Editing a minibinder against YigI

The target is the bacterial medium/long-chain acyl-CoA thioesterase YigI.

Target sequence: MVAANQAATGLPGFLGADFTEFGPGRLVARMPVRDDMLTLFGNIHGGVMAALVDHVLGCVLYPLMRRGQWAATTEFKLNYLAPVSGGDLVAESTVLAMTKRTAVVRVEVTNEGHLACVAQGTLLVVEPQPKA

Starting binder sequence: MSMSFEEILEKIREIAEEDGVDLSDFDLEKIAKQAQSVQEWAEDRDYEFDDSSMENAISFILAAARFTQFFQ

Folding the sequences together gives this model.
């Protein structure tokens, strides 16, 4: 069972987010800004930014978990720092700390070379279901 | 116990077969080095990383490789 295969077909596929770099505890994704992501005022909807952030918060943990585990975002906060109206978003996700059950992850999103959003979230590492 | 690079290469072939991934489009050495770096990162921090973790890391990297030219 491949978690990234599911990511290709669900919301990540809709967003058009592609992984461009991987490292231990680090992941970079690129997402082109489409016109249907913009508000009536020509800036990216904050909810689209949040969807990208939540996606990369979870994805950075997948290579660090055992088979059958998954990461559930329990909370995150983000700050919208600059308007985004086009081009590419580049989201860098970095694991700041892990325990057996939790992870704290930071995300920085740039647009055309300038910082557009910063975020930090807490994720719970969910264990496999108990045996019957 | 840490897998060697060669053991990781063999595990990649096993996982690709299990997941239905055609390896002919990928640079296996890059995938194995990436998986090895995840193992080293976890071990350096005393985070538990066993064979099941390695299998999951490989599955993730292979799935992601379909959508990035870096591993092709």
């Amino acid at each position: 069972m491949v978690a990234a295969n599911q990511a290709a077909t669900g919301l990540p596929g809709f967003l058009g987010a592609d992984f461009t770099e991987f490292g231990p505890g680090r992941l970079v994704a690129r997402m082109p800004v489409r016109d249907d992501m913009l508000t009536l005022f020509g800036n990216i909807h904050g909810g689209v930014m949040a969807a990208l952030v939540d996606h990369v918060l979870g994805c950075v943990l997948y290579p660090l978990m055992r088979r059958g585990q998954w990461a559930a975002t329990t909370e995150f906060k983000l700050n919208y720092l600059a308007p985004v109206s086009g081009g590419d978003l580049v989201a860098e996700s970095t694991v700041l700390a892990m325990t057996k059950r939790t992870a704290v992850v930071r995300v920085e999103v740039t647009n055309e070379g300038h910082l557009a959003c910063v975020a930090q979230g807490t994720l719970l590492v969910v264990e496999p279901q108990p045996k019957a | 116990m840490s897998m060697s690079f060669e053991e990781i290469l063999e595990k990649i072939r096993e996982i690709a077969e299990e997941d239905g991934v055609d390896l002919s489009d990928f640079d296996l050495e890059k995938i194995a080095k990436q998986a090895q770096s995840v193992q080293e990162w976890a071990e350096d921090r005393d985070y538990e990383f066993d064979d099941s973790s390695m299998e999951n890391a490989i599955s993730f990297i292979l799935a992601a490789a379909r959508f990035t030219q870096f591993f092709q």

All structures and binding effects described here are computed predictions, not measurements.

Trial 1. F60V with A63Y signals a predicted loss of affinity relative to the starting design. In the binder's helix 3, F60 rests against target A4, F19, F22, L27, Y62 and P63, while A63 touches target A4. The variant cannot be placed reliably on the target. Valine may underfill that hydrophobic patch, or tyrosine may crowd a spot that fits alanine. The starting design remains the current lead.

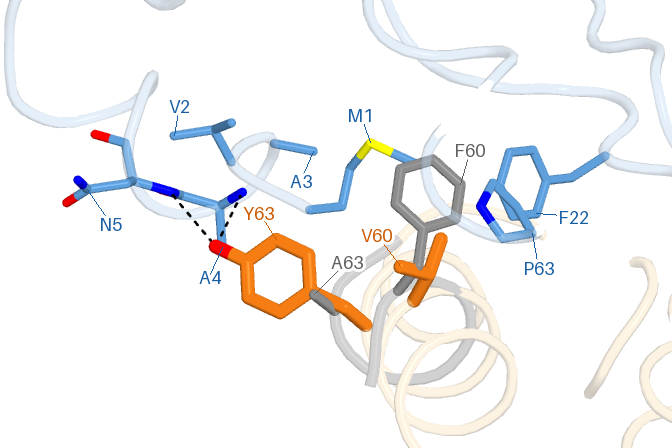
F60V and A63Y near target A4, F22 and P63, with old side chains in gray, new ones in orange and target residues in blue. Throughout, dashed lines are the polar contacts of just the one model drawn; the discussion ignores those that don't recur across predictions.

Trial 2. For S37F, V38F and W41S, predicted binding is lower. In helix 2, S37 contacts target P24, V38 only grazes the surface, and W41 spreads over target P24, G25, L64, V95 and M98. No dependable binding mode emerges. Serine cannot cover what tryptophan does, and the new phenylalanines presumably fail to compensate. The edits are dropped.

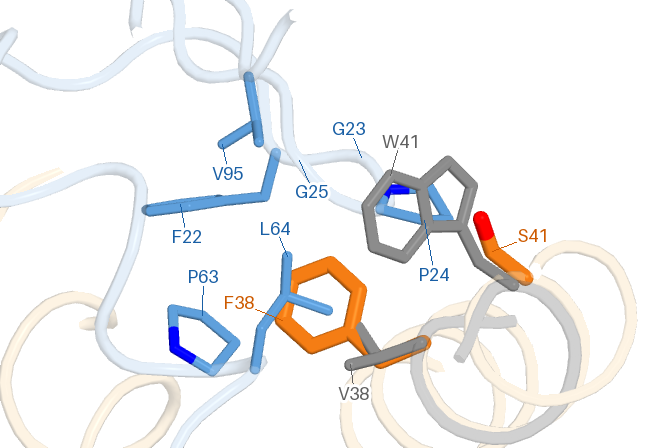
V38F and W41S beside target P24, G25, P63, L64 and V95.

Trial 3. T68H with F70L improves on the current lead in predicted affinity. At the end of helix 3, T68 hardly reaches the target, whereas H68 lies against target D18 and F19 and hydrogen-bonds to the F19 backbone. In the following loop, L70 settles onto target F19 and T20, where F70 only brushed T20. Binder Q34 and F60 lose some packing, but both new side chains seem to fit this target strand better. Both are carried forward.

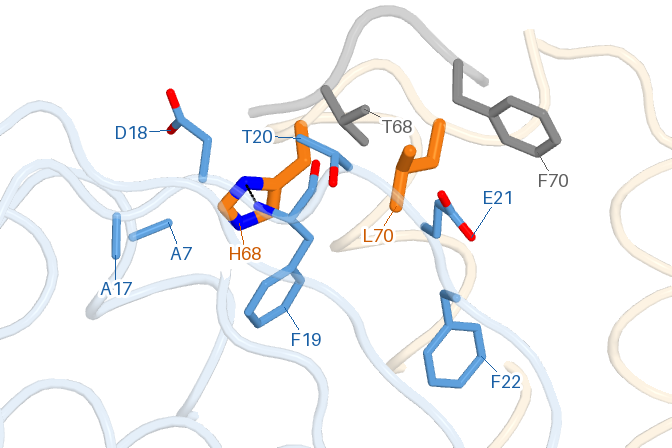
T68H and F70L alongside target D18, F19 and T20.

Trial 4. V38T with S53N is predicted to be favorable for binding. In helix 3, S53 makes only glancing contact, while the longer N53 hydrogen-bonds to the backbone of target L64 and M65 and leans on target R66. Binder D50 also switches from packing to a salt bridge with that arginine. T38 loosens the contacts valine had with target P24 and P63, so the asparagine is the likelier contributor, though it is not tested alone. Both edits join the current lead.

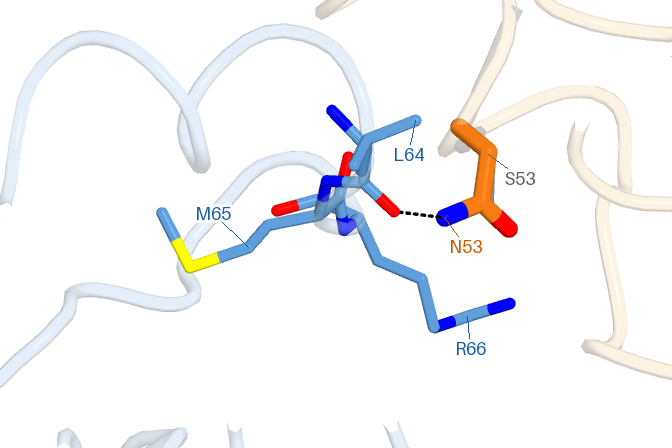
S53N with target L64, M65 and R66.

Trial 5. The modelled consequence of Q34Y, S37V and N53L for complex formation is a loss. In helix 2, Y34 contacts target F22 and G23 but lacks glutamine's hydrogen bond to the F22 backbone, and V37 still meets target P24. L53 stays against the target loop but cannot bond to its backbone. Binder S52 and E55 also lose a hydrogen bond and a salt bridge, respectively, to target R67. Trading polar interactions for packing probably explains the decline, and the current lead stands.

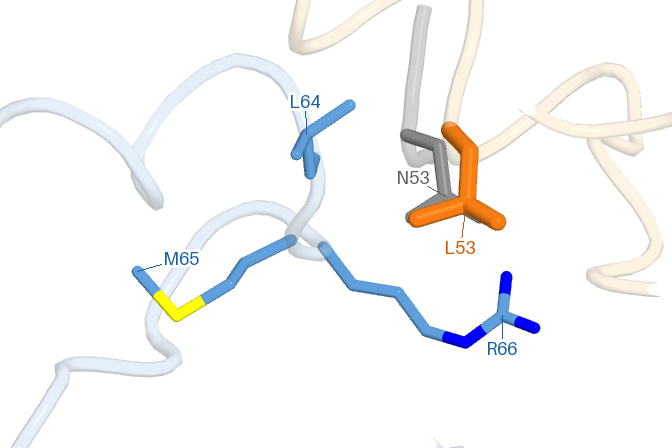
N53L with target L64, M65 and R66.

Trial 6. E18R, A57K and I61V signal a large predicted loss of affinity. E18, in helix 1, has no consistent target contact, but in helix 3, A57 sits on target P63 and I61 on target F22. The variant's placement is uncertain. A plausible cause is the long, charged lysine in a space that suits a methyl group, although the other edits may contribute. None is kept.

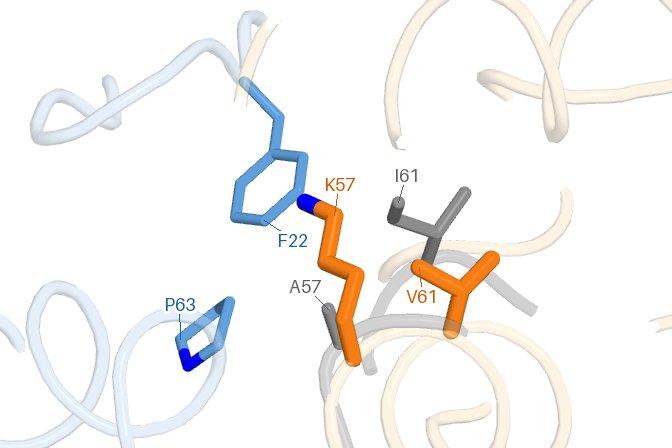
A57K and I61V near target F22 and P63.

Trial 7. For F60I with L70W, predicted binding is much lower. In the current lead, F60 nestles among target F19, F22, Y62 and P63, and L70 touches target T20. With no trustworthy model of the new complex, the explanation is tentative: branched isoleucine may be a poor substitute for a flat ring among aromatics, and tryptophan may be too bulky at position 70. Both are discarded.

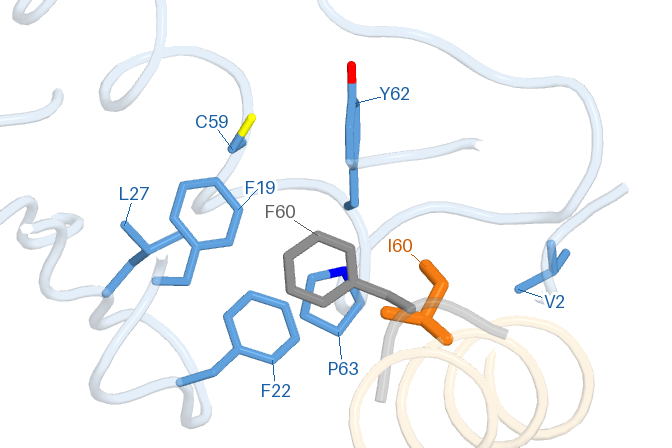
F60I among target F19, F22, L27, Y62 and P63.

Trial 8. Y47R, F60L and F67A bring a steep decline from the current lead in predicted affinity. Besides the F60 ring, they remove loop residue Y47, which contacts target M98 and T99 and bonds to the target L64 backbone, and F67 of helix 3, which touches target Q6. The new contacts cannot be assigned with confidence. Losing three aromatics probably strips away too much packing, and the current lead is unchanged.

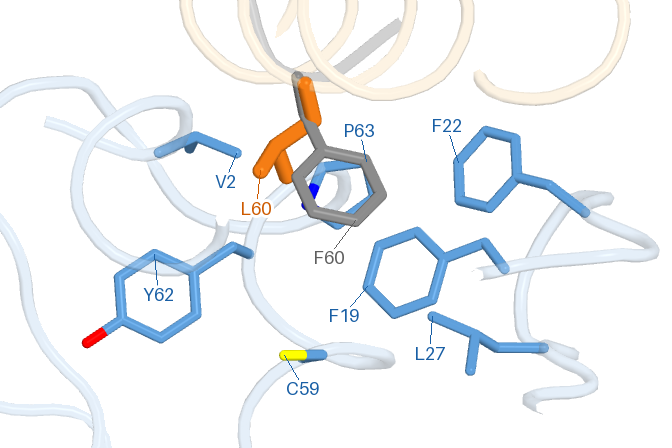
F60L, with the variant laid onto the earlier design's pose, among target F19, F22, Y62 and P63.

Trial 9. F49H, D50A and F67W are predicted to be strongly unfavorable for binding. In the loop before helix 3, F49 skims target P63 and L64, and D50 forms a salt bridge with target R66. Alanine cannot keep that charge pair, and tryptophan may not fit where F67 meets target Q6. The variant has no convincing docked arrangement to check these ideas against, and it is set aside.

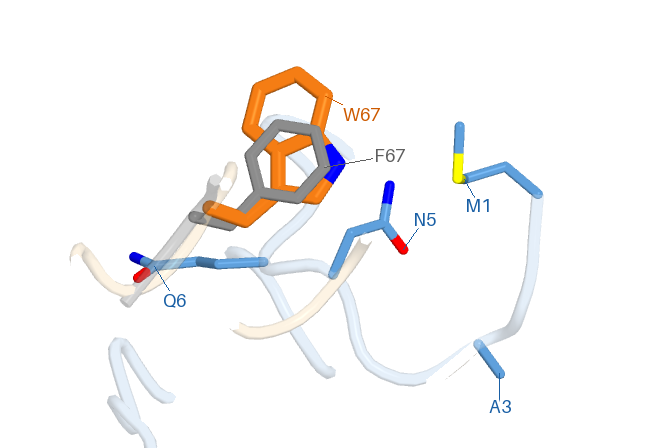
F67W near target M1, A3, N5 and Q6.

Trial 10. F60W with L70T amounts to a loss for modelled complex formation. W60 retains the contacts with target F19, F22, Y62 and P63 and adds target M1. The smaller, more polar T70 lets go of target T20, while binder H68 and F71 lose packing on target D18 and F22, respectively. The cost may lie in this loosened C-terminal end, but either edit could be responsible. Neither is retained.

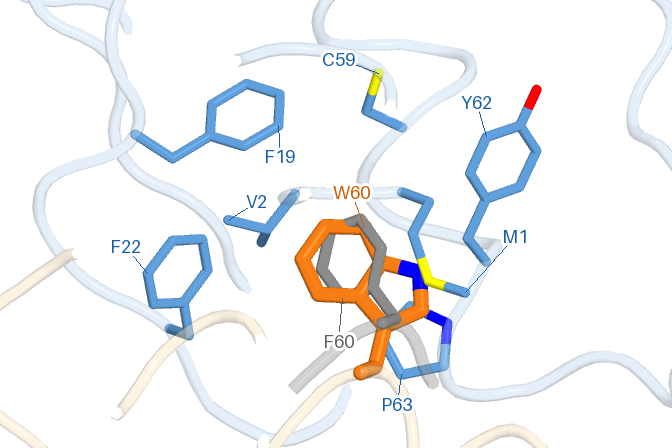
F60W among target M1, F19, F22, Y62 and P63.

Trial 11. N53L with N56Y signals a large drop in predicted affinity. Both helix 3 asparagines hydrogen-bond to the target backbone, N53 at target L64 and M65, and N56 at target Y62 and M65. The variant finds no reliable position. Leucine has no polar side-chain group and tyrosine is much larger than asparagine, so the pair probably disrupts this close polar fit. The current lead stays.

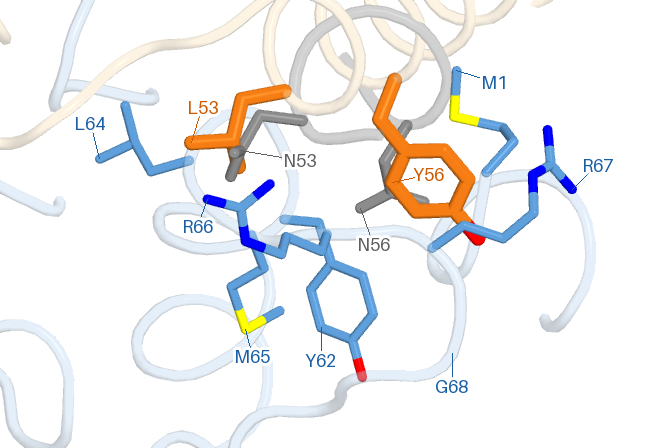
N56Y and N53L beside target Y62, L64, M65, R66 and R67.

Trial 12. For S37A, F49Y and N56S, predicted binding is higher. Where F49 made marginal contact, Y49 rests on target L64 and hydrogen-bonds to the target P63 backbone, which its added hydroxyl makes possible. S56 keeps the bond to target Y62 but gives up asparagine's other contacts. A37 eases away from target P24, and binder T38 gains packing on target P63. The tyrosine is a plausible source of the gain, though not isolated. All three are carried forward.

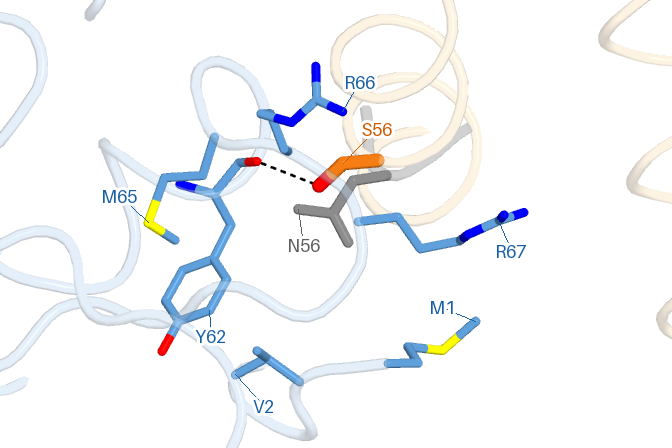
N56S with target Y62, M65, R66 and R67.

Trial 13. S52N with F60D falls below the current lead in predicted affinity. In helix 3, N52 still touches target R66 but loses the hydrogen bonds S52 made to target R67. D60 contacts target V2 and F22, abandoning target F19, L27, Y62 and P63. A carboxylate probably suits this hydrophobic patch poorly, and new contacts farther along the helix apparently do not make up the difference. Both edits are dropped.

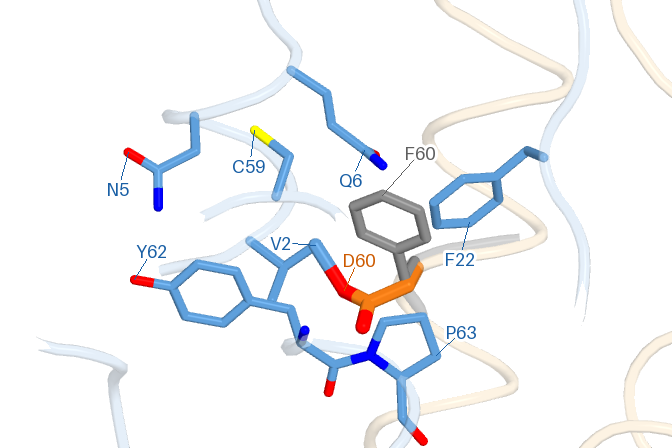
F60D near target V2, F22, Y62 and P63.

Trial 14. I61L with A64L is predicted to be strongly favorable for binding. In helix 3, binder A64 has no stable target contact, whereas leucine there reaches target F19 and F22. L61 keeps isoleucine's contact with target F22. Elsewhere, S56 shifts its hydrogen bonding from the backbone of target Y62 to that of M65 and R67, H68 gains a bond to target D18, and F60 and L70 leave target F19. Filling spare room beside the aromatic rings may explain the gain, though the credit belongs to the pair. Both enter the current lead.

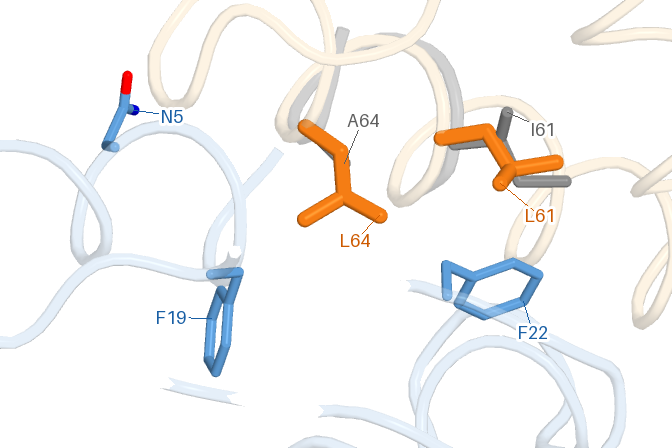
Binder A64L and I61L with target N5, F19 and F22.

Trial 15. Binder edits R66E and Q69G make essentially no difference to modelled complex formation. Neither position 66 in helix 3 nor position 69 in the following loop holds a lasting target contact before or after, which probably explains why a charge reversal and a glycine are tolerated. The current lead is kept without them.

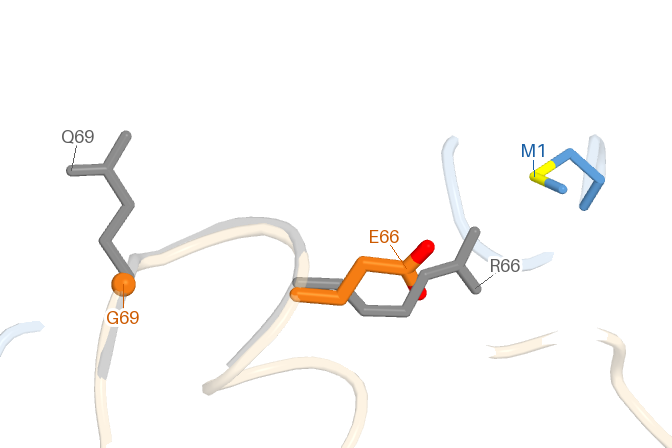
Binder R66E and Q69G with target M1.

Trial 16. Y47S, N53V and L64M in the binder signal a large predicted loss of affinity. S47 loses tyrosine's contacts with target M98 and T99. V53 lies against target L64, M65 and R66 without asparagine's hydrogen bonds, and binder M64 keeps target F19 but not F22. Three separate parts of the interface thin out together, which may account for the size of the drop. The edits are not kept.

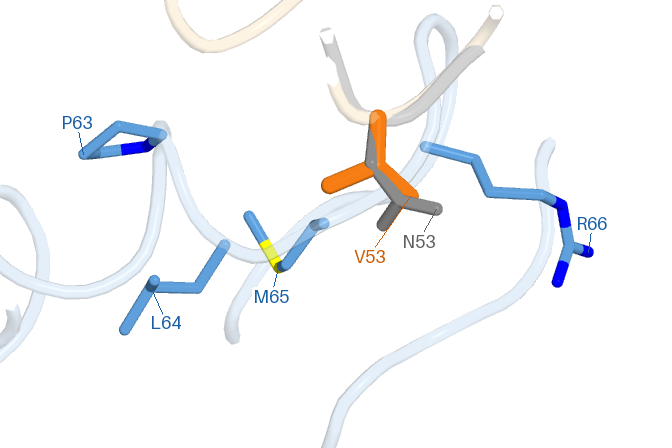
N53V beside target P63, L64, M65 and R66.

The best design overall comes from trial 14 and is predicted to bind far better than the start, with a confidently modelled interface. It carries S37A, V38T, F49Y, S53N, N56S, I61L, A64L, T68H and F70L.

Final binder sequence: MSMSFEEILEKIREIAEEDGVDLSDFDLEKIAKQAQATQEWAEDRDYEYDDSNMESAISFLLALARFHQLFQ

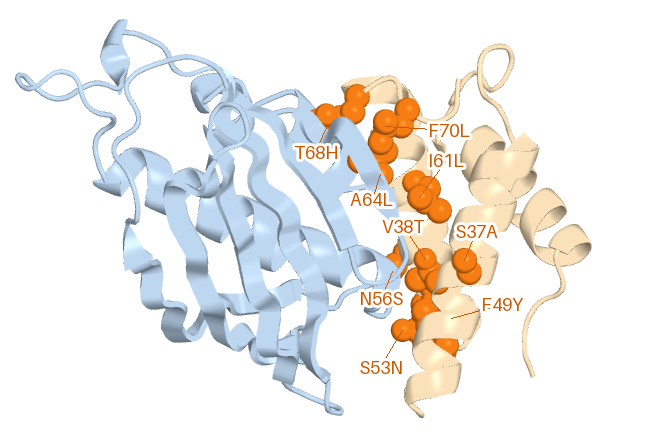
The whole final complex, with the target in pale blue, the binder in pale orange and side chains that differ from the start as orange spheres.

Against YigI, the predictions favor a hydrophobic center flanked by hydrogen bonds to the target backbone. Since the edits come in groups, preferences at single positions are inferences. The center is binder F60, L61 and L64, covering target F19, F22, L27, Y62 and P63, with a small A57 against target P63. Large aromatics at binder 41 and 47 extend the packing toward target P24, V95 and M98, and leucine at 70 covers target T20.

Along target residues 63 to 67, the predictions favor tyrosine at binder 49 and compact polar side chains (S52, N53 and S56) that bond to backbone, with E55 pairing with target R67. On the other flank, histidine at binder 68 bonds to target D18 and F19.

The changes to avoid are those that accompany weaker predicted binding: replacing F60, even with another hydrophobic residue, putting leucine or valine at 53, cutting 41 or 47 down to serine, and introducing bulk at 56 or 57. Binder positions 66 and 69 appear to tolerate change, with no predicted benefit from the edits tried.